# Shaping a minibinder for a SigE family sigma factor

A largely helical protein surface that mixes greasy side chains with charged ones poses a chemical problem: a binder must cover the hydrocarbon without stranding polar groups. Here that surface belongs to a SigE family RNA polymerase sigma factor from Actinomycetes.

Target sequence: MTDQDAATAFTEYFAARQTWLRGVAYMLCQDWHRADDLLQTTAMRLYARWPRADRIENLDAYARKILVNTFLAEQRSPWWKRVIPHWENTDGAVEAPDPSDALDLRAALAALPPRQRATVILRYYDELSVLEVAEILGCAPGTVKSQTARALTALRRTLTDEDAAADLAPATFTLINSARTAVHVEGSKP

Starting binder, 64 residues in three helices: MTEAERQRRRFLRLNIIIFVAALGGDPDPEALVERLLEEIKDMTDEEALAYAFRIIREEYEARQ

Nothing here is measured in a lab: the structures are predicted, and a computed score decides each outcome. Each round alters the best design so far, called the template. Residues are the binder's unless marked as the target's.

## Round 1. What follows from Phe11 to Ile and Asn15 to Trp?

Computed binding falls sharply. In helix 1 of the template, Phe11 lies against target Met27, Asp104 and Arg106, while Asn15 hydrogen-bonds to the backbone of target Leu103 and Leu105. The variant has no reliable placement, and either substitution could be responsible.

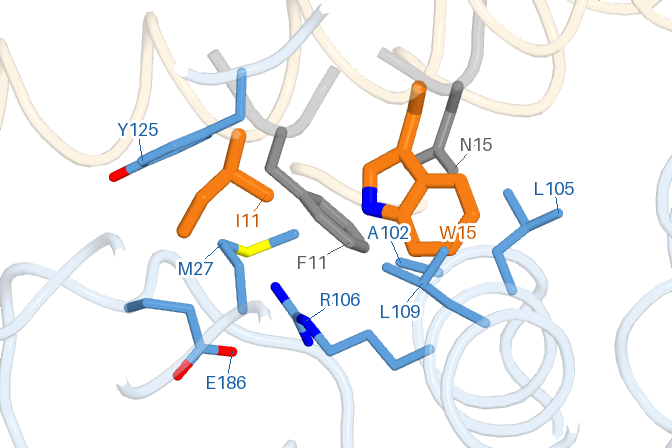
Phe11 to Ile and Asn15 to Trp near target Met27, Leu105 and Arg106, with old side chains gray, new ones orange and target residues blue. Throughout, dashed lines are the polar contacts of just the one model drawn; only those that persist from model to model count as bonds in the text.

## Round 2. What does Val33 to Ala do?

Computed binding goes up, and this becomes the template. Alanine keeps valine's contact from helix 2 to target Tyr124. The binder shifts, with Phe19 trading target Ile176 for Leu159 and Leu175. The smaller side chain may let it settle differently.

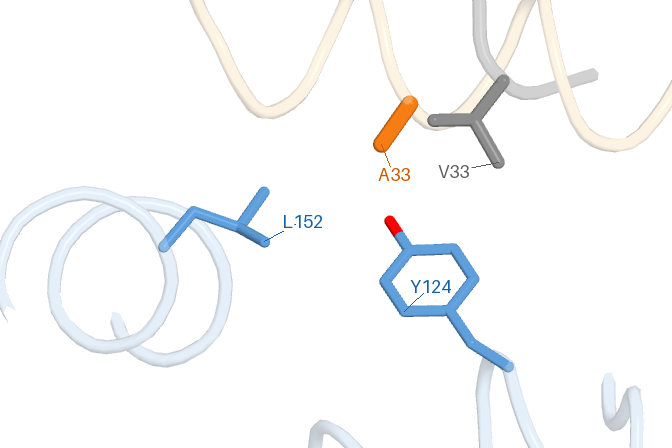
Val33 to Ala with target Tyr124 and Leu152.

## Round 3. How do Phe11 to Leu, Ile16 to Leu and Glu34 to His fare?

The variant is far inferior by the score and cannot be placed with confidence. In the template, Phe11 touches target Met27 and Leu105, Ile16 grazes target Leu175, and Glu34 bonds to target Arg123 and Tyr124. Losing the ring or the negative charge could each matter.

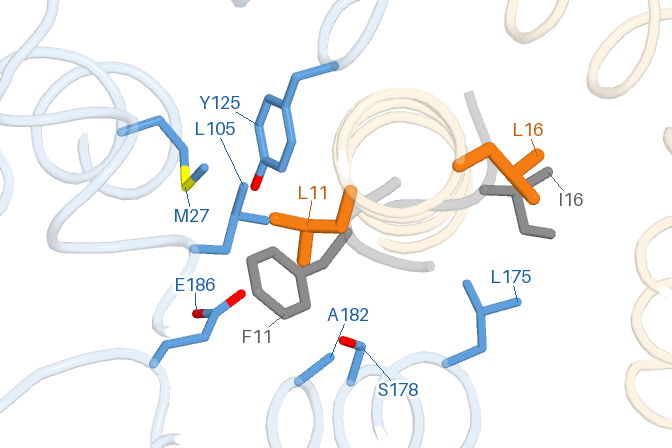
Phe11 to Leu and Ile16 to Leu, laid onto the earlier pose, with target Met27, Leu105 and Leu175.

## Round 4. What about Phe19 to Tyr, Gly24 to Ser and Glu34 to Asp?

Computed binding rises, so all three enter the template. Tyr19 retains target Leu159 and Leu175, exchanging Leu103 and Thr174 for Thr172 and Ile176. Ser24 gives up glycine's backbone hydrogen bond to target Arg156. Asp34, though shorter, preserves the salt bridge to target Arg123 and the hydrogen bond to Tyr124, while Glu30 also pairs with that arginine. No single substitution can take the credit.

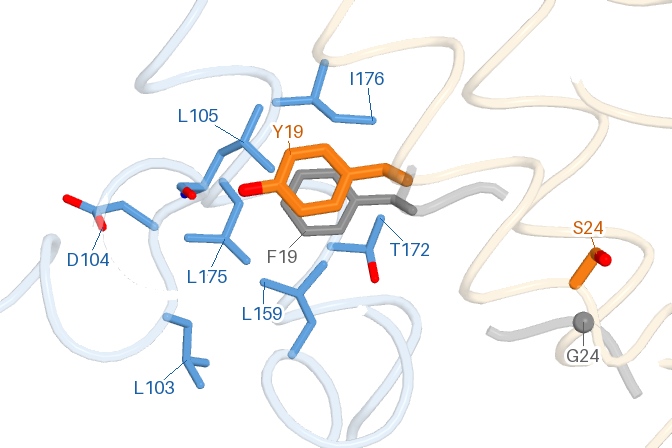
Phe19 to Tyr and Gly24 to Ser with target Leu159, Thr172, Leu175 and Ile176.

## Round 5. What is the effect of Phe11 to Pro?

Computed binding goes down. Phenylalanine reaches target Met27, Ala179 and Val183, whereas proline touches only target Tyr125. The likely costs are lost nonpolar surface and a strained helix 1, since proline lacks a backbone NH.

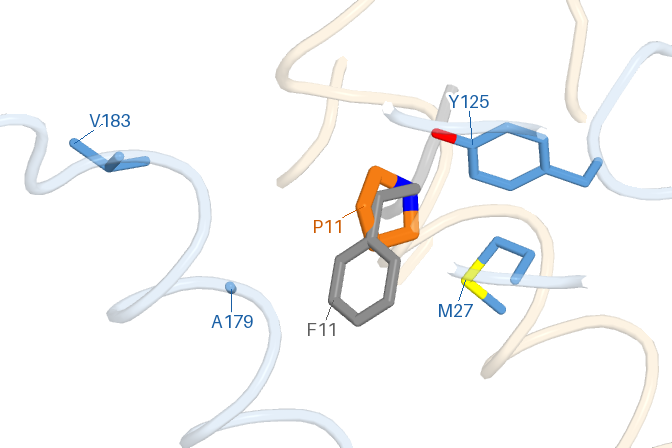
Phe11 to Pro with target Met27, Tyr125, Ala179 and Val183.

## Round 6. How does Tyr19 to His compare?

The two are level by the score, so Tyr19 stays. Histidine keeps target Leu159 and adds Thr174, but loses Thr172, Leu175 and Ile176. A smaller, more polar ring seems adequate here.

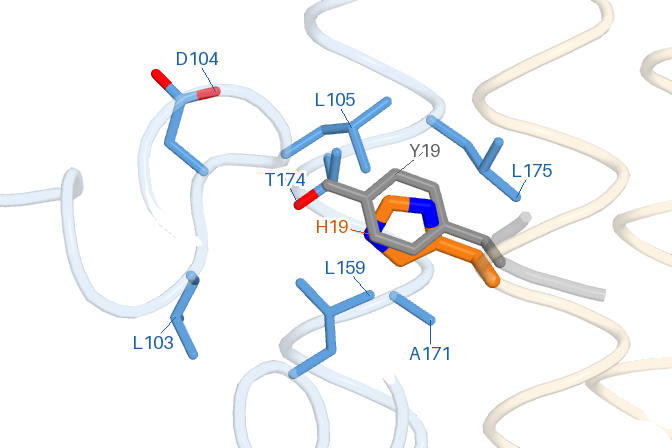
Tyr19 to His with target Leu159, Thr174 and Leu175.

## Round 7. What comes of Asn15 to Gln and Tyr60 to Arg?

Computed binding barely moves, and neither is kept. Gln15 still meets target Leu105 and adds a hydrogen bond to Ser178. In helix 3, Tyr60's contacts with target Ala166 and Ala169, including a backbone hydrogen bond, give way to Arg60's faint touch on Asp167.

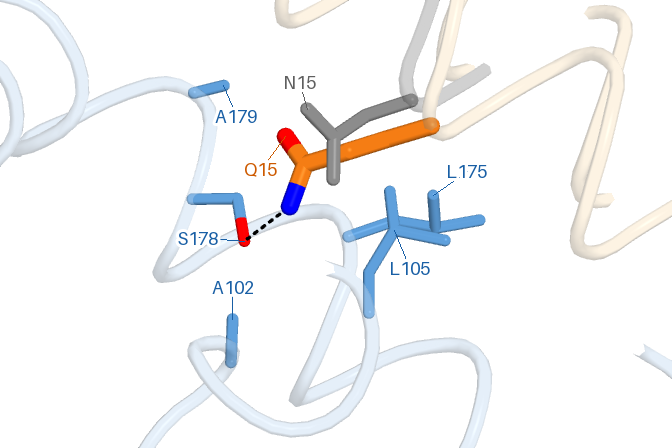
Asn15 to Gln with target Leu105, Ser178 and Ala179.

## Round 8. Does Ala4 to Glu matter?

Computed binding holds steady, and the template stands. Neither side chain makes lasting contact from this spot early in helix 1, so the added charge probably just faces water.

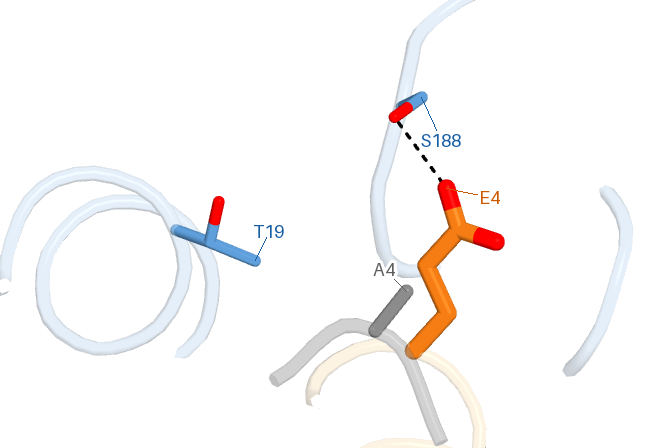
Ala4 to Glu with target Thr19 and Ser188.

## Round 9. What does Asn15 to Gln do alone?

It ties with the template by the score and is set aside. The longer amide again hydrogen-bonds to target Ser178, but leaves Ala179. A new hydrogen bond may gain little when it replaces one to water.

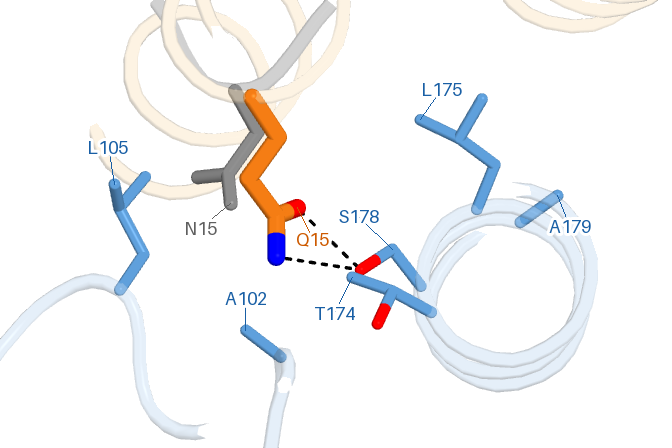
Asn15 to Gln with target Leu105, Ser178 and Ala179.

## Round 10. Where do Arg9 to Ala, Asp34 to Ser and Leu37 to Ile lead?

Computed binding drops steeply. Position 9 has no lasting contact either way. Ser34 reduces the salt bridge with target Arg123 to a hydrogen bond and releases Tyr124. Ile37 keeps target Tyr124 but loses Glu127, and Glu30 parts from target Lys145. Weaker charge pairing along helix 2 is a plausible, unisolated cause.

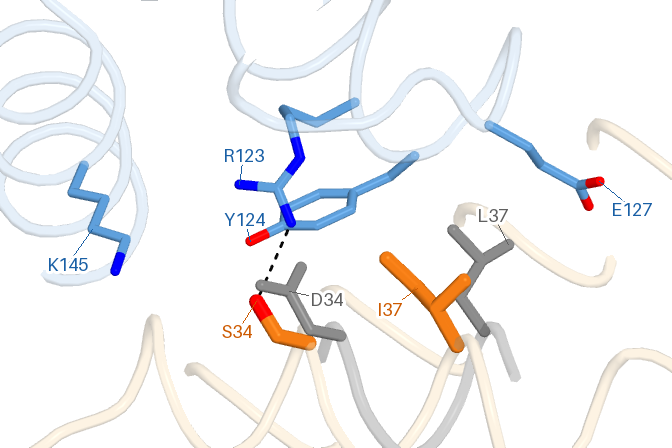
Leu37 to Ile and Asp34 to Ser with target Arg123, Tyr124, Glu127 and Lys145.

## Round 11. What happens with Asn15 to Asp, Tyr19 to Lys and Asp34 to Glu?

Computed binding is essentially unchanged, as is the template. Asp15 stays on target Leu105, while Lys19 retains only target Leu175 of tyrosine's partners. Glu34 reproduces the bonds to target Arg123 and Tyr124, suggesting that either acid serves.

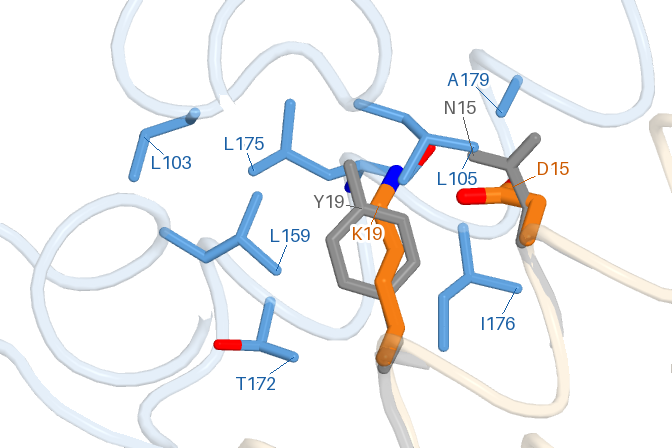
Tyr19 to Lys and Asn15 to Asp with target Leu105, Leu159 and Leu175.

## Round 12. How do Ile17 to Leu and Leu23 to Val perform?

The pair is inferior by the score. Position 17 still rests on target Tyr124, though Leu37 loses that ring. Val23 lacks leucine's contacts with target Thr160 and Thr172. Its shorter reach may be the cause, but the two substitutions are not separated.

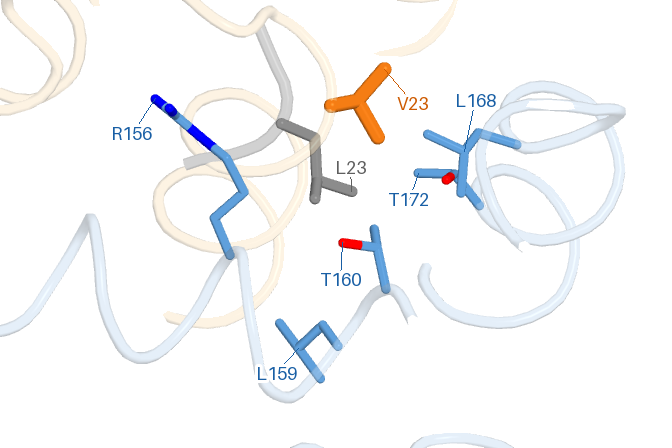
Leu23 to Val with target Leu159, Thr160 and Thr172.

## Round 13. What do Phe53 to Arg and Tyr60 to Arg bring?

The result is superior by the score and becomes the template. Phe53 lies on target Phe173 and Ile176, whereas Arg53 only brushes Ala165, Leu168 and Ala169. Arg60 meets target Asp161, a natural partner for a positive side chain. As the pose shifts, Arg8 and Phe11 take up target Phe173, and Leu14 gains target Ile121. Removing the helix 3 ring may free target Phe173 for helix 1, although Arg53 is not tested alone.

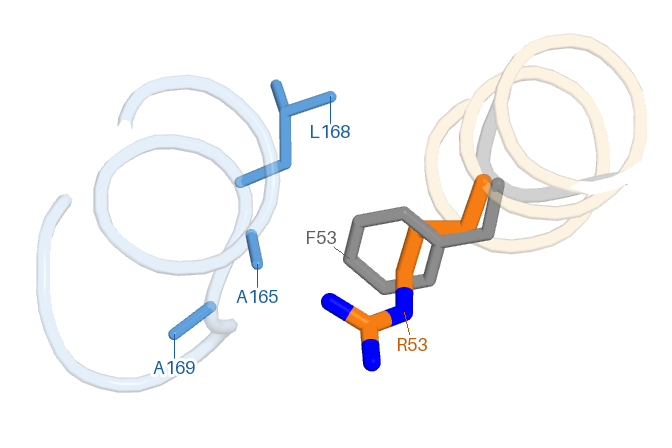
Phe53 to Arg, with the old binder laid onto the new pose, near target Ala165, Leu168 and Ala169.

## Round 14. What results from Arg10 to Phe, Leu14 to Val and Arg60 to Val?

Computed binding goes far down, and the binder adopts a different pose. Phe10 spreads over target Met27, Leu109, Tyr124 and Tyr125 but forfeits arginine's salt bridge to Asp126. Val14 leaves target Ile121 and both tyrosines for Leu105, and Val60 loses target Asp161. The new greasy contacts apparently cannot offset these combined changes.

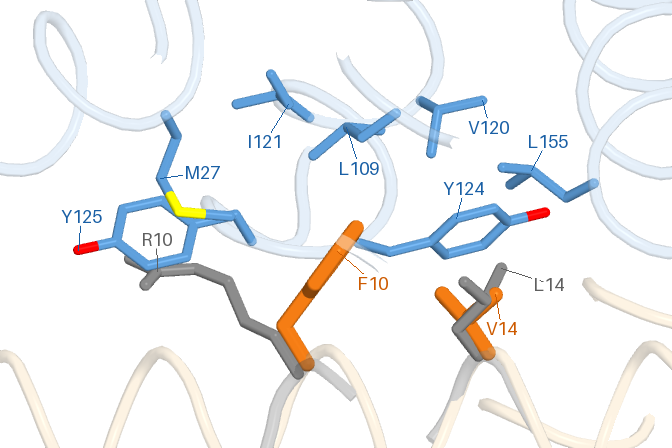
Arg10 to Phe and Leu14 to Val, with the old binder laid onto the new pose, near target Ile121, Tyr124 and Tyr125.

## Round 15. What difference does Ala21 to Ser make?

Next to none by the score, so Ala21 remains. Its methyl group sits against target Leu152, while the more polar serine only skims Leu152 and Arg156. Either small side chain appears to fit.

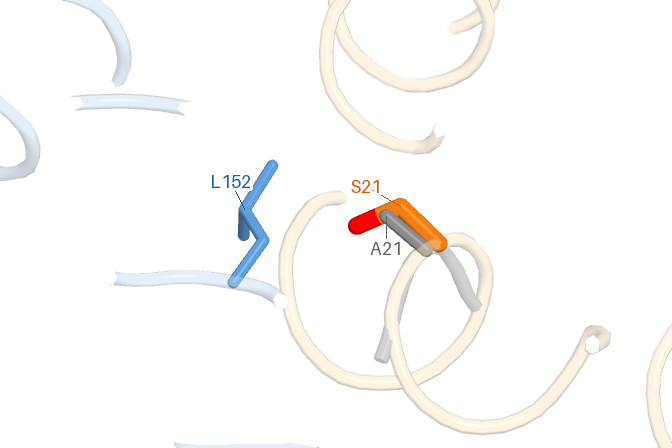
Ala21 to Ser with target Leu152.

## Round 16. What does Arg10 to Val do on its own?

Computed binding falls a long way. Valine still touches target Tyr125 but cannot pair with Asp126, and Leu14 slips off target Ile121. Both nonpolar replacements at position 10 lose this salt bridge, which suggests that the charge matters.

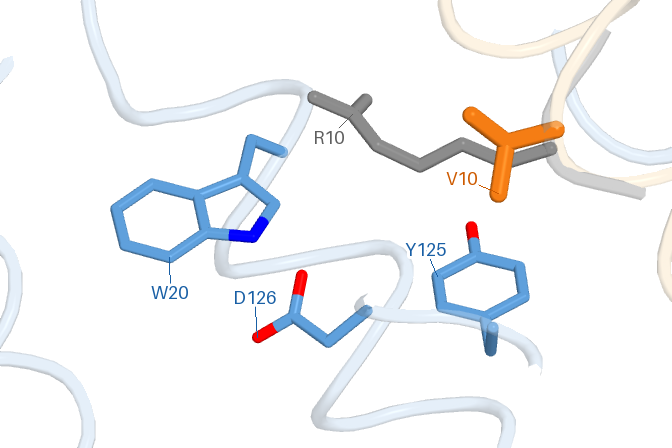
Arg10 to Val with target Trp20, Tyr125 and Asp126.

## Round 17. How do Leu14 to His, Leu37 to Val and Arg63 to His turn out?

This variant is inferior by the score, with a shifted pose. His14 keeps target Tyr124 and Tyr125 but swaps Ile121 for Met27 and Leu109. Val37 touches target Tyr124 instead of Glu127, and His63 loses arginine's salt bridge to target Asp161. A polar ring among greasy neighbors and the missing charge pair are both possible causes.

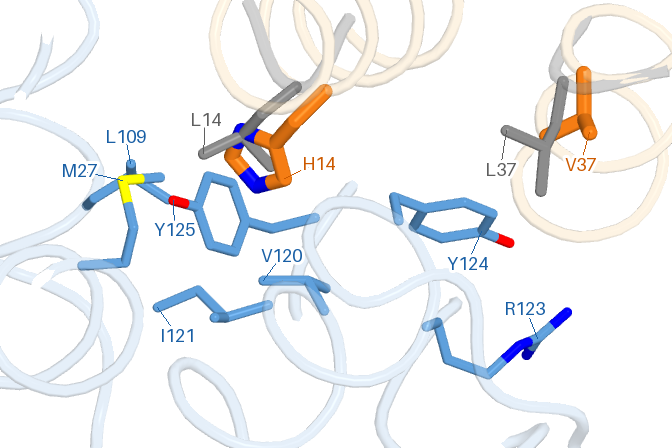
Leu14 to His and Leu37 to Val with target Met27, Ile121, Tyr124 and Tyr125.

## Round 18. What changes with Ile16 to Met?

Computed binding stays about the same, and Ile16 is retained. Both side chains merely graze target Leu168, so this position probably contributes little.

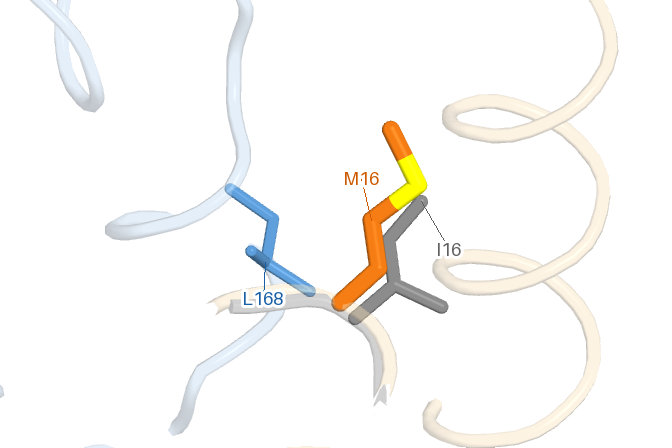
Ile16 to Met with target Leu168.

## What the predictions favor

The best design overall comes from round 13 and carries Phe19 to Tyr, Gly24 to Ser, Val33 to Ala, Glu34 to Asp, Phe53 to Arg and Tyr60 to Arg. It is far superior to the start by the score, with a confidently predicted interface.

Final sequence: MTEAERQRRRFLRLNIIIYVAALSGDPDPEALADRLLEEIKDMTDEEALAYARRIIREEREARQ

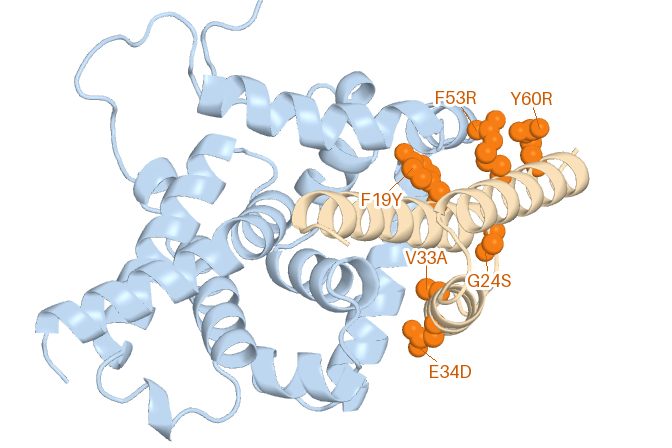
The final complex, with the target pale blue, the binder pale orange and side chains that differ from the start as orange spheres.

The predictions favor a largely nonpolar face on helix 1. Phe11 covers target Met27, Phe173 and Ile176; Leu14 and Ile17 meet target Tyr124; Ile18 reaches target Leu105, Val120 and Leu155; and Leu23 rests on target Leu159 and Thr160. Tyr19 also makes broad contact and hydrogen-bonds to target Asp167, though positions 15 and 19 accept other polar residues in an earlier template. On helix 2, alanine is preferred to valine at 33.

Around this face, the predictions favor complementary charges: most clearly Arg10 for target Asp126, then acids at 30 and 34 for target Arg123 and Lys145, and arginines at 60 and 63 near target Asp161. They argue against proline at 11 and a nonpolar residue at 10. More tentatively, since these come only in combinations, they disfavor other replacements for Phe11, tryptophan at 15, valine or histidine at 14, a shorter side chain at 23 and removing the acid at 34.